# Fitting an antibody to the small subunit of exodeoxyribonuclease 7

How does an antibody grip a helical surface crowded with acids, bases and amides? This site on the Gemella exodeoxyribonuclease 7 small subunit sets opposite charges side by side, with hydrophobic residues scattered among them, so a side chain that suits one neighbour may repel the next.

Target sequence: MSKENFETSLMNLEKIVAELESGKLSLEDSLERYKQGIDLIKNCNALIENAEKEVAKLTKDFKDNE

Starting antibody Fv: VH: EVQLVESGGGLVQPGGSLRLSCEASEIDIDSYFMNWVRQAPGKGLEWVSIIWLDGSTNYADSVKGRFTISRDNSKNTMYLQMNSLRAEDTAVYYCARGRSLSTIKFWGQGTLVTVSS VL: QSVLTQPPSVSAAPGQKVTISCSGSSSNIGRWDVSWYQQLPGTAPKLLIYDNNERASGIPDRFSGSKSGTSATLGITGLQTGDEADYYCGTFDYSLNHIVFGGGTKLTVL

Computed backbone of the complex, before any changes:
Amino acid sequence: MSKENFETSLMNLEKIVAELESGKLSLEDSLERYKQGIDLIKNCNALIENAEKEVAKLTKDFKDNE
Amino acid sequence: EVQLVESGGGLVQPGGSLRLSCEASEIDIDSYFMNWVRQAPGKGLEWVSIIWLDGSTNYADSVKGRFTISRDNSKNTMYLQMNSLRAEDTAVYYCARGRSLSTIKFWGQGTLVTVSS
Amino acid sequence: QSVLTQPPSVSAAPGQKVTISCSGSSSNIGRWDVSWYQQLPGTAPKLLIYDNNERASGIPDRFSGSKSGTSATLGITGLQTGDEADYYCGTFDYSLNHIVFGGGTKLTVL
């Protein structure tokens, strides 16, 4: 499980934002792009949150071994 | 009326190769998360591969190193190159257009791949 | 051994109600919207429910969905023989970084 997953989500989110900002999408297409973007943001947040949990676990393990 | 039409399935011996195609209409395939999902006879749905909006790809562990997903945007067609086929790869293969990361909105009719001596 | 767990089969008489459960984890259902797919015999799957509880176009209101914690439920009321099908739940899993499915539930209308 890797930072590649985070970077993939971020790169795809950037593509979606560019499409939405173009002003060229129909209303229906814009709503689907928006949902895709929300899911990518959600995935980025999940990956950050999981990384924060792993850091907290390592910090606890270090303290317990003192 | 979005349509996804798979083709390229057939009977092949173990160790052989096949290339599946999925031709899309009414949508541009590079605008959606596009997936291959397979279903062995009498079994459930198994995710196989995704091609992301930026063209990056992921694979199920069971097919990594043997299968390659790709797309040709000028033909509005997605492909699955399947090499080193095994009996356990026998399945109906579906082209699947994501509405989002969590949801498939459109499914093709499927193409049958049979791997048998 | 699907990532999401569903009962292998359910059954009920015409006109009755059934529920189909889908059990996952914090990396999938606990964080992501759930979809449901209907696969009639000999056909491709079809989107039935998305975003936990939204019906796809043309799906009657006898079909409903809900999610709580790491589990989701498909409800079908007023059962008809035409509802006999396999039903799959699906969602995203951020640890696997792809869509995952339940093992499927065969609905029999007796």

Numbering is sequential along each chain. Each variant is built on, and compared with, the best design so far, called the incumbent. All structures and binding effects here come from computation, not measurement.

## Heavy-chain S31L + light-chain D51P

What happens when two polar residues turn nonpolar? The variant ranks worse. In CDR-H1, Leu31 trades serine's side-chain hydrogen bond to target Arg33 for packing and a backbone bond. In CDR-L2, Pro51 gives up the salt bridge to target Lys35. Either change could be responsible.

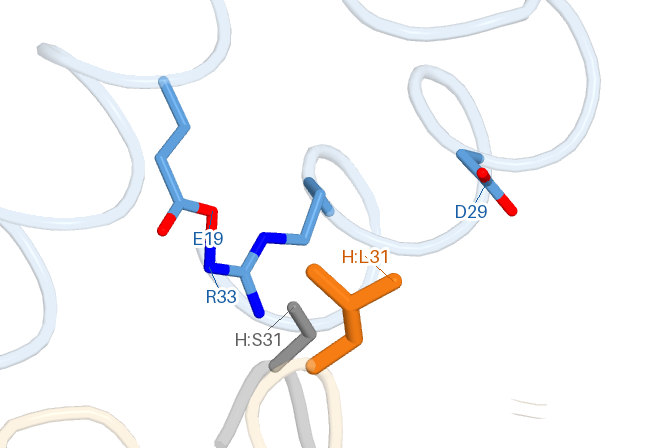
Heavy-chain S31L near target Glu19, Asp29 and Arg33, with the old side chain gray, the new one orange and target residues blue. These views use one predicted model apiece and draw its polar contacts as dashes; the discussion ignores those that don't recur across predictions.

## Light-chain W32H

Does CDR-L1 need a ring as large as tryptophan's? With histidine, predicted affinity holds steady. His32 still rests against target Lys42 and Asn43 but leaves target Asp39, which gains hydrogen bonds from heavy-chain Ser102. The loss and gain may cancel.

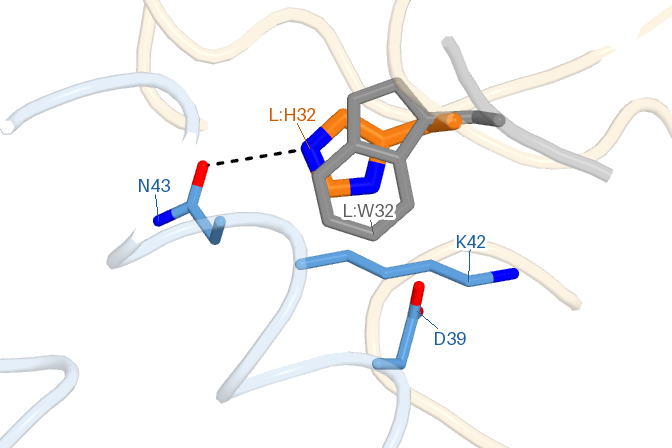
Light-chain W32H beside target Asp39, Lys42 and Asn43.

## Light-chain D51E + S95E

What do two glutamates bring? The ranking hardly moves. The longer Glu51 only grazes target Lys35, losing the salt bridge, while Glu95 in CDR-L3 brushes target Asn5. Keeping a charge evidently does not guarantee keeping its pairing, though this pairing may be dispensable.

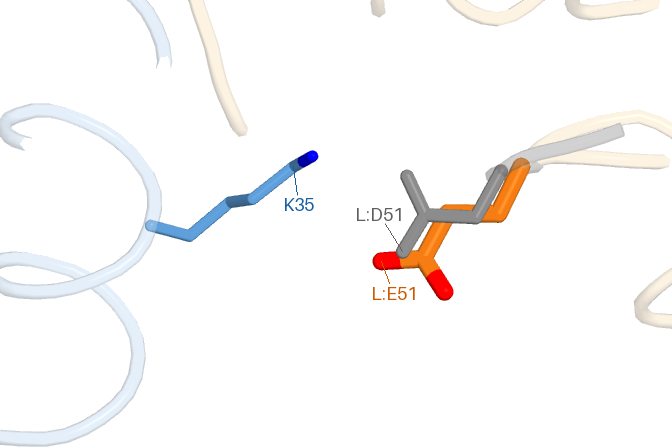
Light-chain D51E near target Lys35.

## Heavy-chain F33S

Can serine stand in for a CDR-H1 phenylalanine? The variant ranks far worse. Phe33 lies against target Gln36 and Leu40, and without it the prediction finds no reliable binding arrangement. The ring probably anchors the antibody by covering nonpolar surface that serine cannot reach.

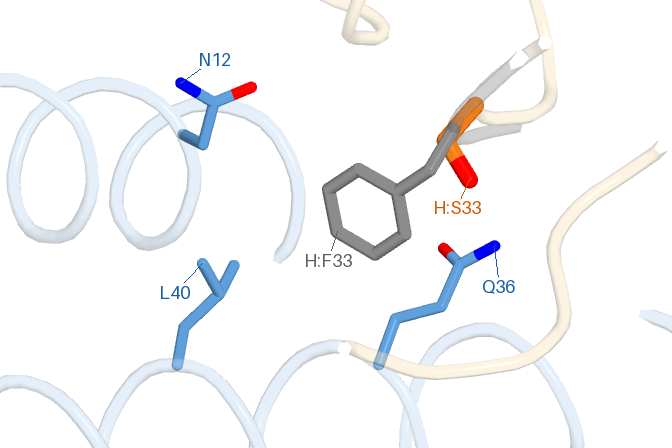
Heavy-chain F33S, laid onto the incumbent's pose, with target Asn12, Gln36 and Leu40.

## Heavy-chain L101H + S102G

How does CDR-H3 take a histidine and a glycine? It comes out behind in the prediction. His101 keeps leucine's packing against target Asp39 and Leu40 but loses the backbone hydrogen bond to Asp39, and Gly102 drops serine's faint contact there. A polar ring may suit this spot poorly, or glycine may loosen the loop.

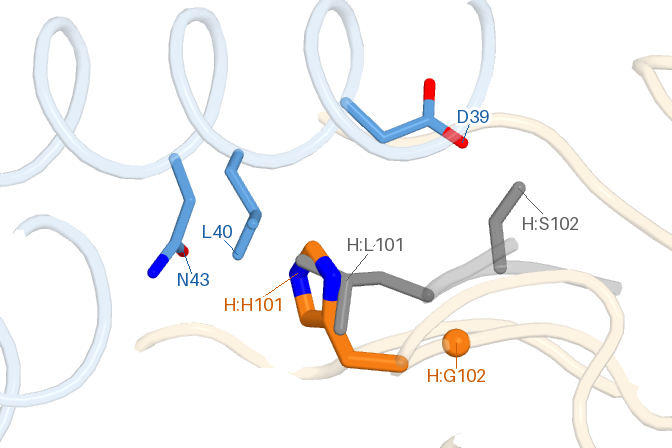
Heavy-chain L101H + S102G with target Asp39, Leu40 and Asn43.

## Heavy-chain R99W + light-chain S95R

What if CDR-H3 loses an arginine and CDR-L3 gains one? Predicted affinity rises, and this variant becomes the incumbent. Heavy-chain Arg99 sits close to the like charge of target Lys35, whereas neutral Trp99 packs against both that lysine and target Glu32. Light-chain Arg95 hydrogen-bonds to target Asn50, where serine has no lasting contact. Relieved repulsion and the new bond could both contribute.

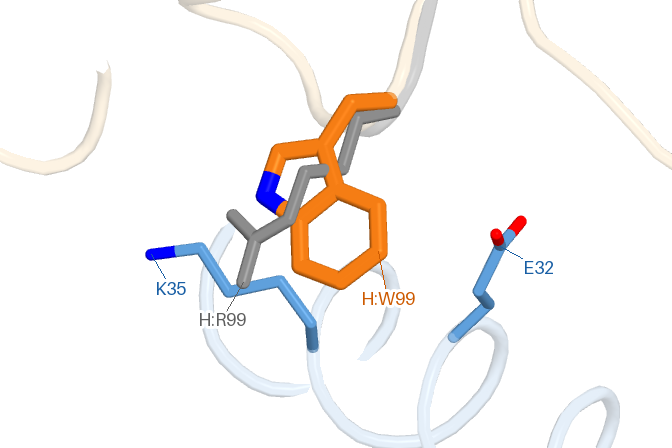
Heavy-chain R99W beside target Glu32 and Lys35.

## Heavy-chain L53V + W99Y

How do two smaller side chains fare? The pair ranks better and is carried forward. In CDR-H2, Val53 keeps the backbone bond to target Asn12 and the packing on target Lys15 and Ile16, but no longer packs against Asn12. Tyr99 covers target Glu32 and Lys35 just as tryptophan does. The contacts do not explain the gain.

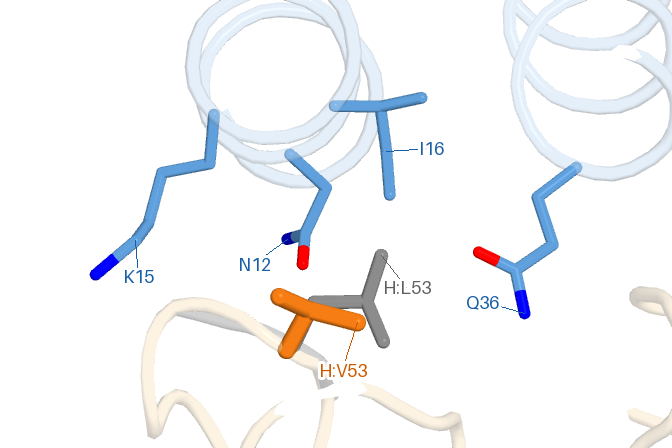
Heavy-chain L53V with target Asn12, Lys15, Ile16 and Gln36.

## Light-chain D33Y + Y94W

What does extra aromatic bulk do for the light chain? The prediction is essentially level. Tyr33 in CDR-L1 forfeits a salt bridge to target Lys35 and only skims target Lys42. Trp94 in CDR-L3 retains contact with target Ala46 and Asn50 and adds Leu47, while light-chain Arg95 loses its bond to Asn50. Broader packing may offset the polar losses.

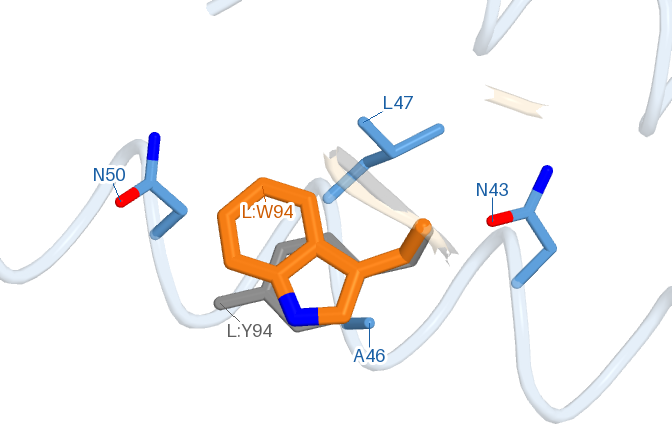
Light-chain Y94W against target Asn43, Ala46, Leu47 and Asn50.

## Heavy-chain Y99E + light-chain N97Y

What follows from an acid in CDR-H3 and a tyrosine in CDR-L3? Predicted affinity falls sharply. Heavy-chain Glu99 replaces ring packing with a like charge beside target Glu32, and heavy-chain Lys105 loses its salt bridge to that residue. Light-chain Tyr97 exchanges asparagine's hydrogen bond to target Asn43 for wider contacts with target Asn5, Thr8 and Ser9, while heavy-chain Trp52 loses packing. Repulsion is a plausible cause, but the bulkier tyrosine may also disturb the fit.

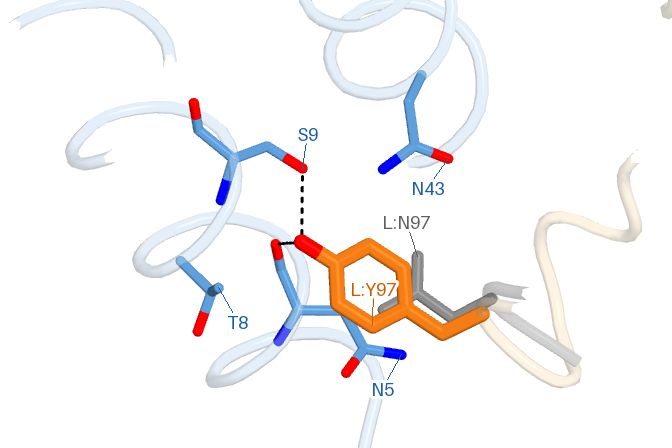
Light-chain N97Y among target Asn5, Thr8, Ser9 and Asn43.

## Light-chain R31G + R95V

How much do these two arginines matter? Replacing both leaves the ranking about the same. Gly31 in CDR-L1 loses packing on target Ala46 and a salt bridge to target Glu49, but its backbone bonds to target Lys42. Val95 cannot hydrogen-bond to target Asn50 as arginine does. These polar contacts may be worth little because water competes for them.

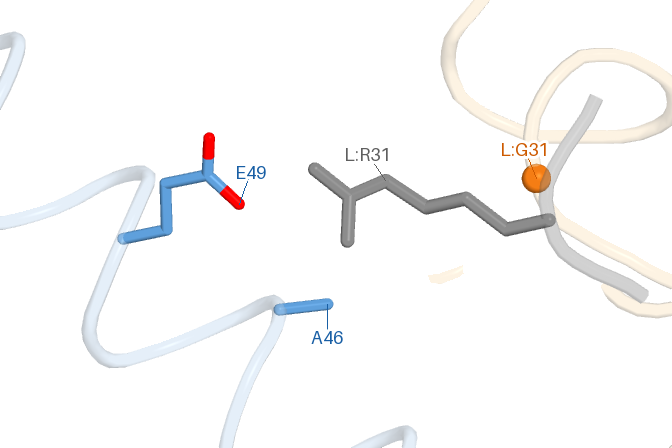
Light-chain R31G near target Ala46 and Glu49.

## Heavy-chain F33D + Y99R

Can charged residues replace two aromatic rings? This combination ranks worse. Asp33 hydrogen-bonds to target Gln36 but leaves target Leu40, as does heavy-chain Trp52. Arg99 packs on target Glu32 but not Lys35. Uncovering Leu40 would fit the F33S result, although the arginine may share the cost.

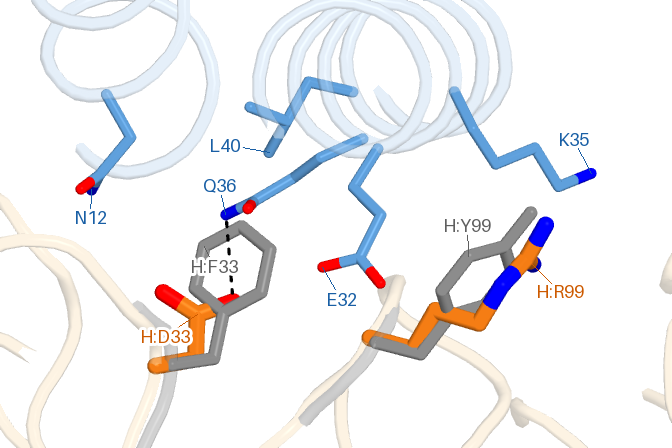
Heavy-chain F33D + Y99R with target Asn12, Glu32, Lys35, Gln36 and Leu40.

## Light-chain W32F

How does phenylalanine compare with tryptophan in CDR-L1? It comes out ahead in the prediction and becomes the incumbent. Phe32 keeps contact with target Lys42 and Asn43 and withdraws from target Asp39, where heavy-chain Ser100 gains packing and Ser102 a backbone bond. Light-chain Asp33 loses its salt bridge to target Lys35. Histidine produces a similar shift without the benefit, suggesting that the ring does best when both compact and nonpolar.

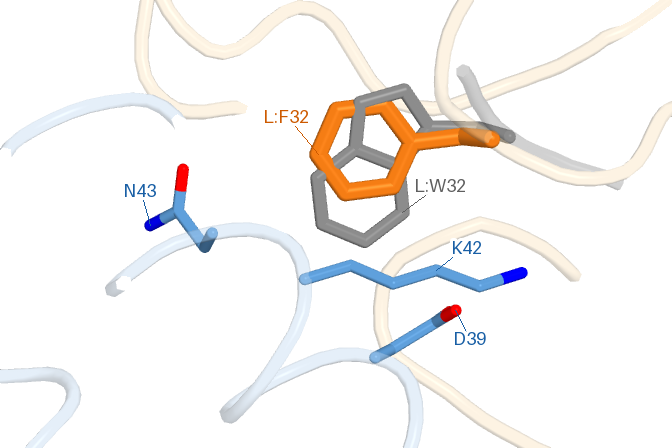
Light-chain W32F beside target Asp39, Lys42 and Asn43.

## Light-chain Y94H

Will histidine serve in place of the CDR-L3 tyrosine? Predicted affinity falls. His94 still meets target Ala46 but no longer reaches target Asn50. Tyrosine and tryptophan both span these residues, which lie a helical turn apart, so reach probably matters.

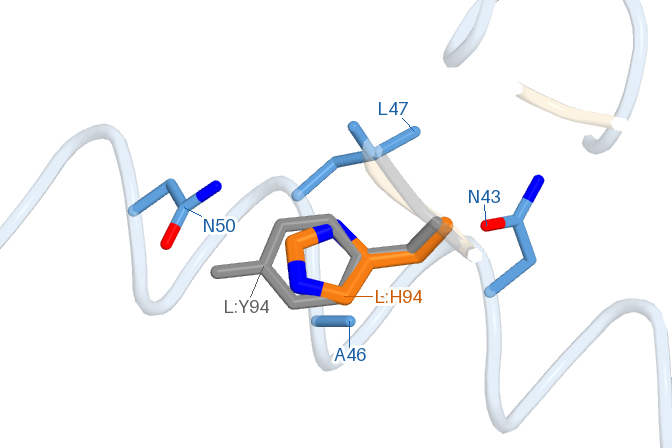
Light-chain Y94H with target Asn43, Ala46, Leu47 and Asn50.

## Heavy-chain K105Y + light-chain Y94I

What if a CDR-H3 lysine turns aromatic and that tyrosine turns aliphatic? The variant lands far behind in the prediction. Heavy-chain Tyr105 loses the salt bridge to target Glu32 and finds no stable partner. Light-chain Ile94 packs on target Asn43, Ala46 and Leu47 but misses Asn50. Both losses also appear in other poorly ranked variants, so both may count.

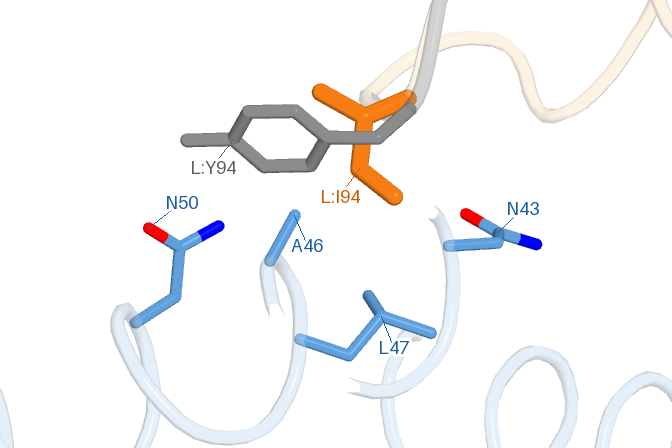
Light-chain Y94I with target Asn43, Ala46, Leu47 and Asn50.

## Heavy-chain Y99L

Does this CDR-H3 position require a ring? Leucine ranks about level with tyrosine, which stays. Leu99 packs against the same target residues, Glu32 and Lys35. Uncharged bulk appears to be enough, perhaps because it can lie along their side chains without repelling either.

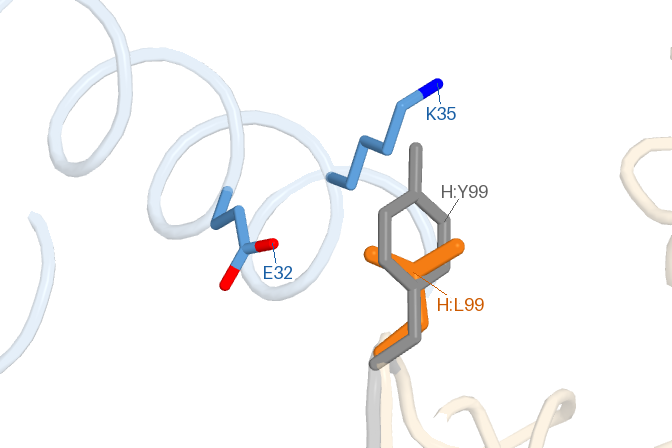
Heavy-chain Y99L against target Glu32 and Lys35.

## Heavy-chain D54N + S100N

What changes with two asparagines? Predicted affinity is much the same. Asn54 in CDR-H2 preserves aspartate's hydrogen bonds and packing with target Asn12, and Asn100 in CDR-H3 does likewise for serine at target Asp39. Hydrogen bonding seems to matter more here than exact identity or charge.

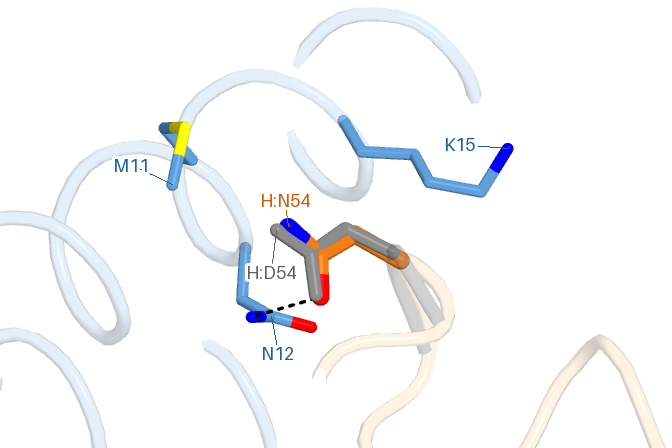
Heavy-chain D54N near target Met11, Asn12 and Lys15.

## Heavy-chain L101A

Is a methyl group enough at this CDR-H3 position? Alanine ranks worse. Ala101 keeps the backbone bond and packing at target Asp39 but falls short of target Leu40. Contacts shift elsewhere too, but the simplest reading is that leucine's hydrophobic reach contributes.

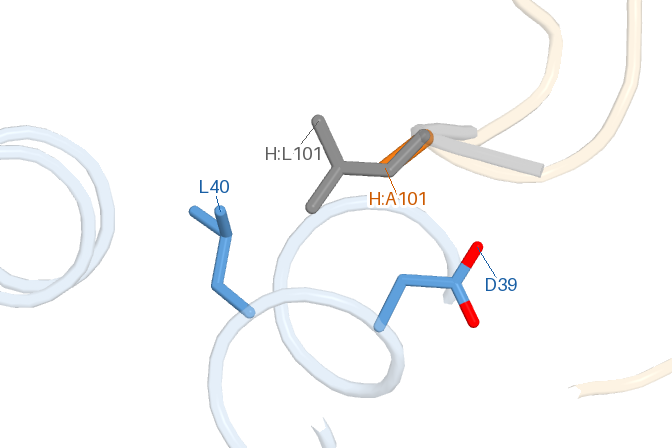
Heavy-chain L101A beside target Asp39 and Leu40.

## Heavy-chain Y99F + light-chain D51Y

What comes of removing a hydroxyl in CDR-H3 and adding a ring in CDR-L2? Predicted affinity drops. Heavy-chain Phe99 maintains packing on target Glu32 and Lys35, while light-chain Tyr51 turns the Lys35 salt bridge into packing alone. Since leucine manages without the hydroxyl, D51Y is the likelier cause, though unproven. The variant with Glu51 loses that bridge without penalty, so lost charge or added bulk may matter more.

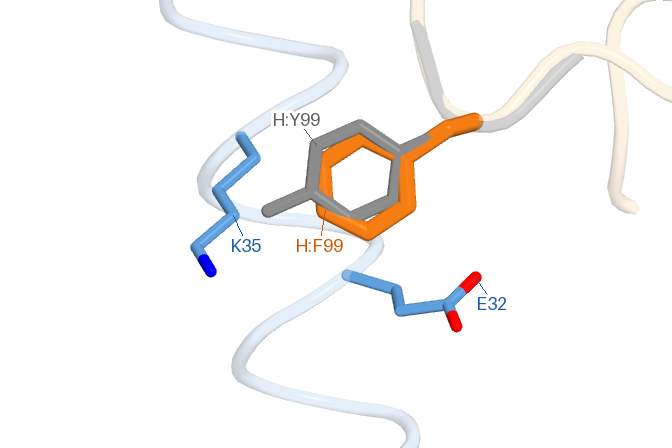
Heavy-chain Y99F against target Glu32 and Lys35.

## The resulting design

The best design overall carries heavy-chain L53V + R99Y and light-chain W32F + S95R. It ranks far better than the start, and its interface is predicted with confidence. Only W32F is shown to help on its own, and light-chain Arg95 no longer holds its bond to target Asn50.

Final sequence: VH: EVQLVESGGGLVQPGGSLRLSCEASEIDIDSYFMNWVRQAPGKGLEWVSIIWVDGSTNYADSVKGRFTISRDNSKNTMYLQMNSLRAEDTAVYYCARGYSLSTIKFWGQGTLVTVSS VL: QSVLTQPPSVSAAPGQKVTISCSGSSSNIGRFDVSWYQQLPGTAPKLLIYDNNERASGIPDRFSGSKSGTSATLGITGLQTGDEADYYCGTFDYRLNHIVFGGGTKLTVL

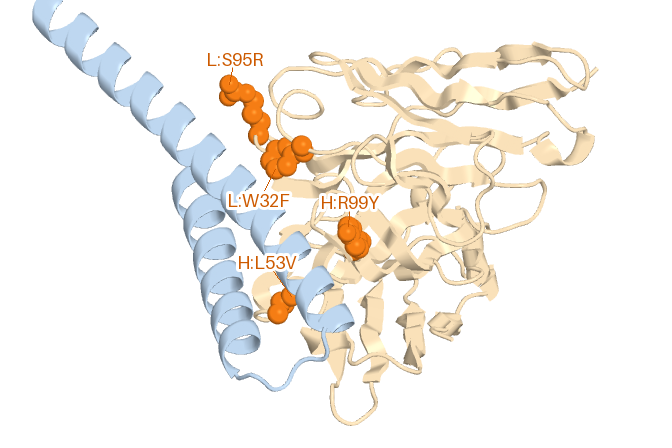
The final complex, with the target pale blue, the binder pale orange and side chains that differ from the start as orange spheres.

## What this target wants from a binder

The predictions favor hydrophobic cover over target Leu40, supplied by heavy-chain Phe33 and Leu101 alongside Trp52. Avoid small or polar replacements at heavy-chain 33 and 101.

Between target Glu32 and Lys35, they favor a sizeable neutral residue at heavy-chain 99, such as tyrosine or leucine, over either charge. Heavy-chain Lys105 looks worth keeping as a partner for Glu32, and an acid at light-chain 51 is the safer choice near Lys35, although neither is tested alone.

Light-chain 32 does best with phenylalanine against target Lys42 and Asn43, leaving target Asp39 to hydrogen-bond with CDR-H3. Light-chain 94 favors a large aromatic spanning target Ala46 and Asn50, so avoid shortening it.

Heavy-chain 54 and 100 accept similar hydrogen-bonding residues, and the arginines at light-chain 31 and 95 appear replaceable. Overall, the predictions favor well-fitted packing with selected polar partners, and extra bulk or charge brings no dependable gain.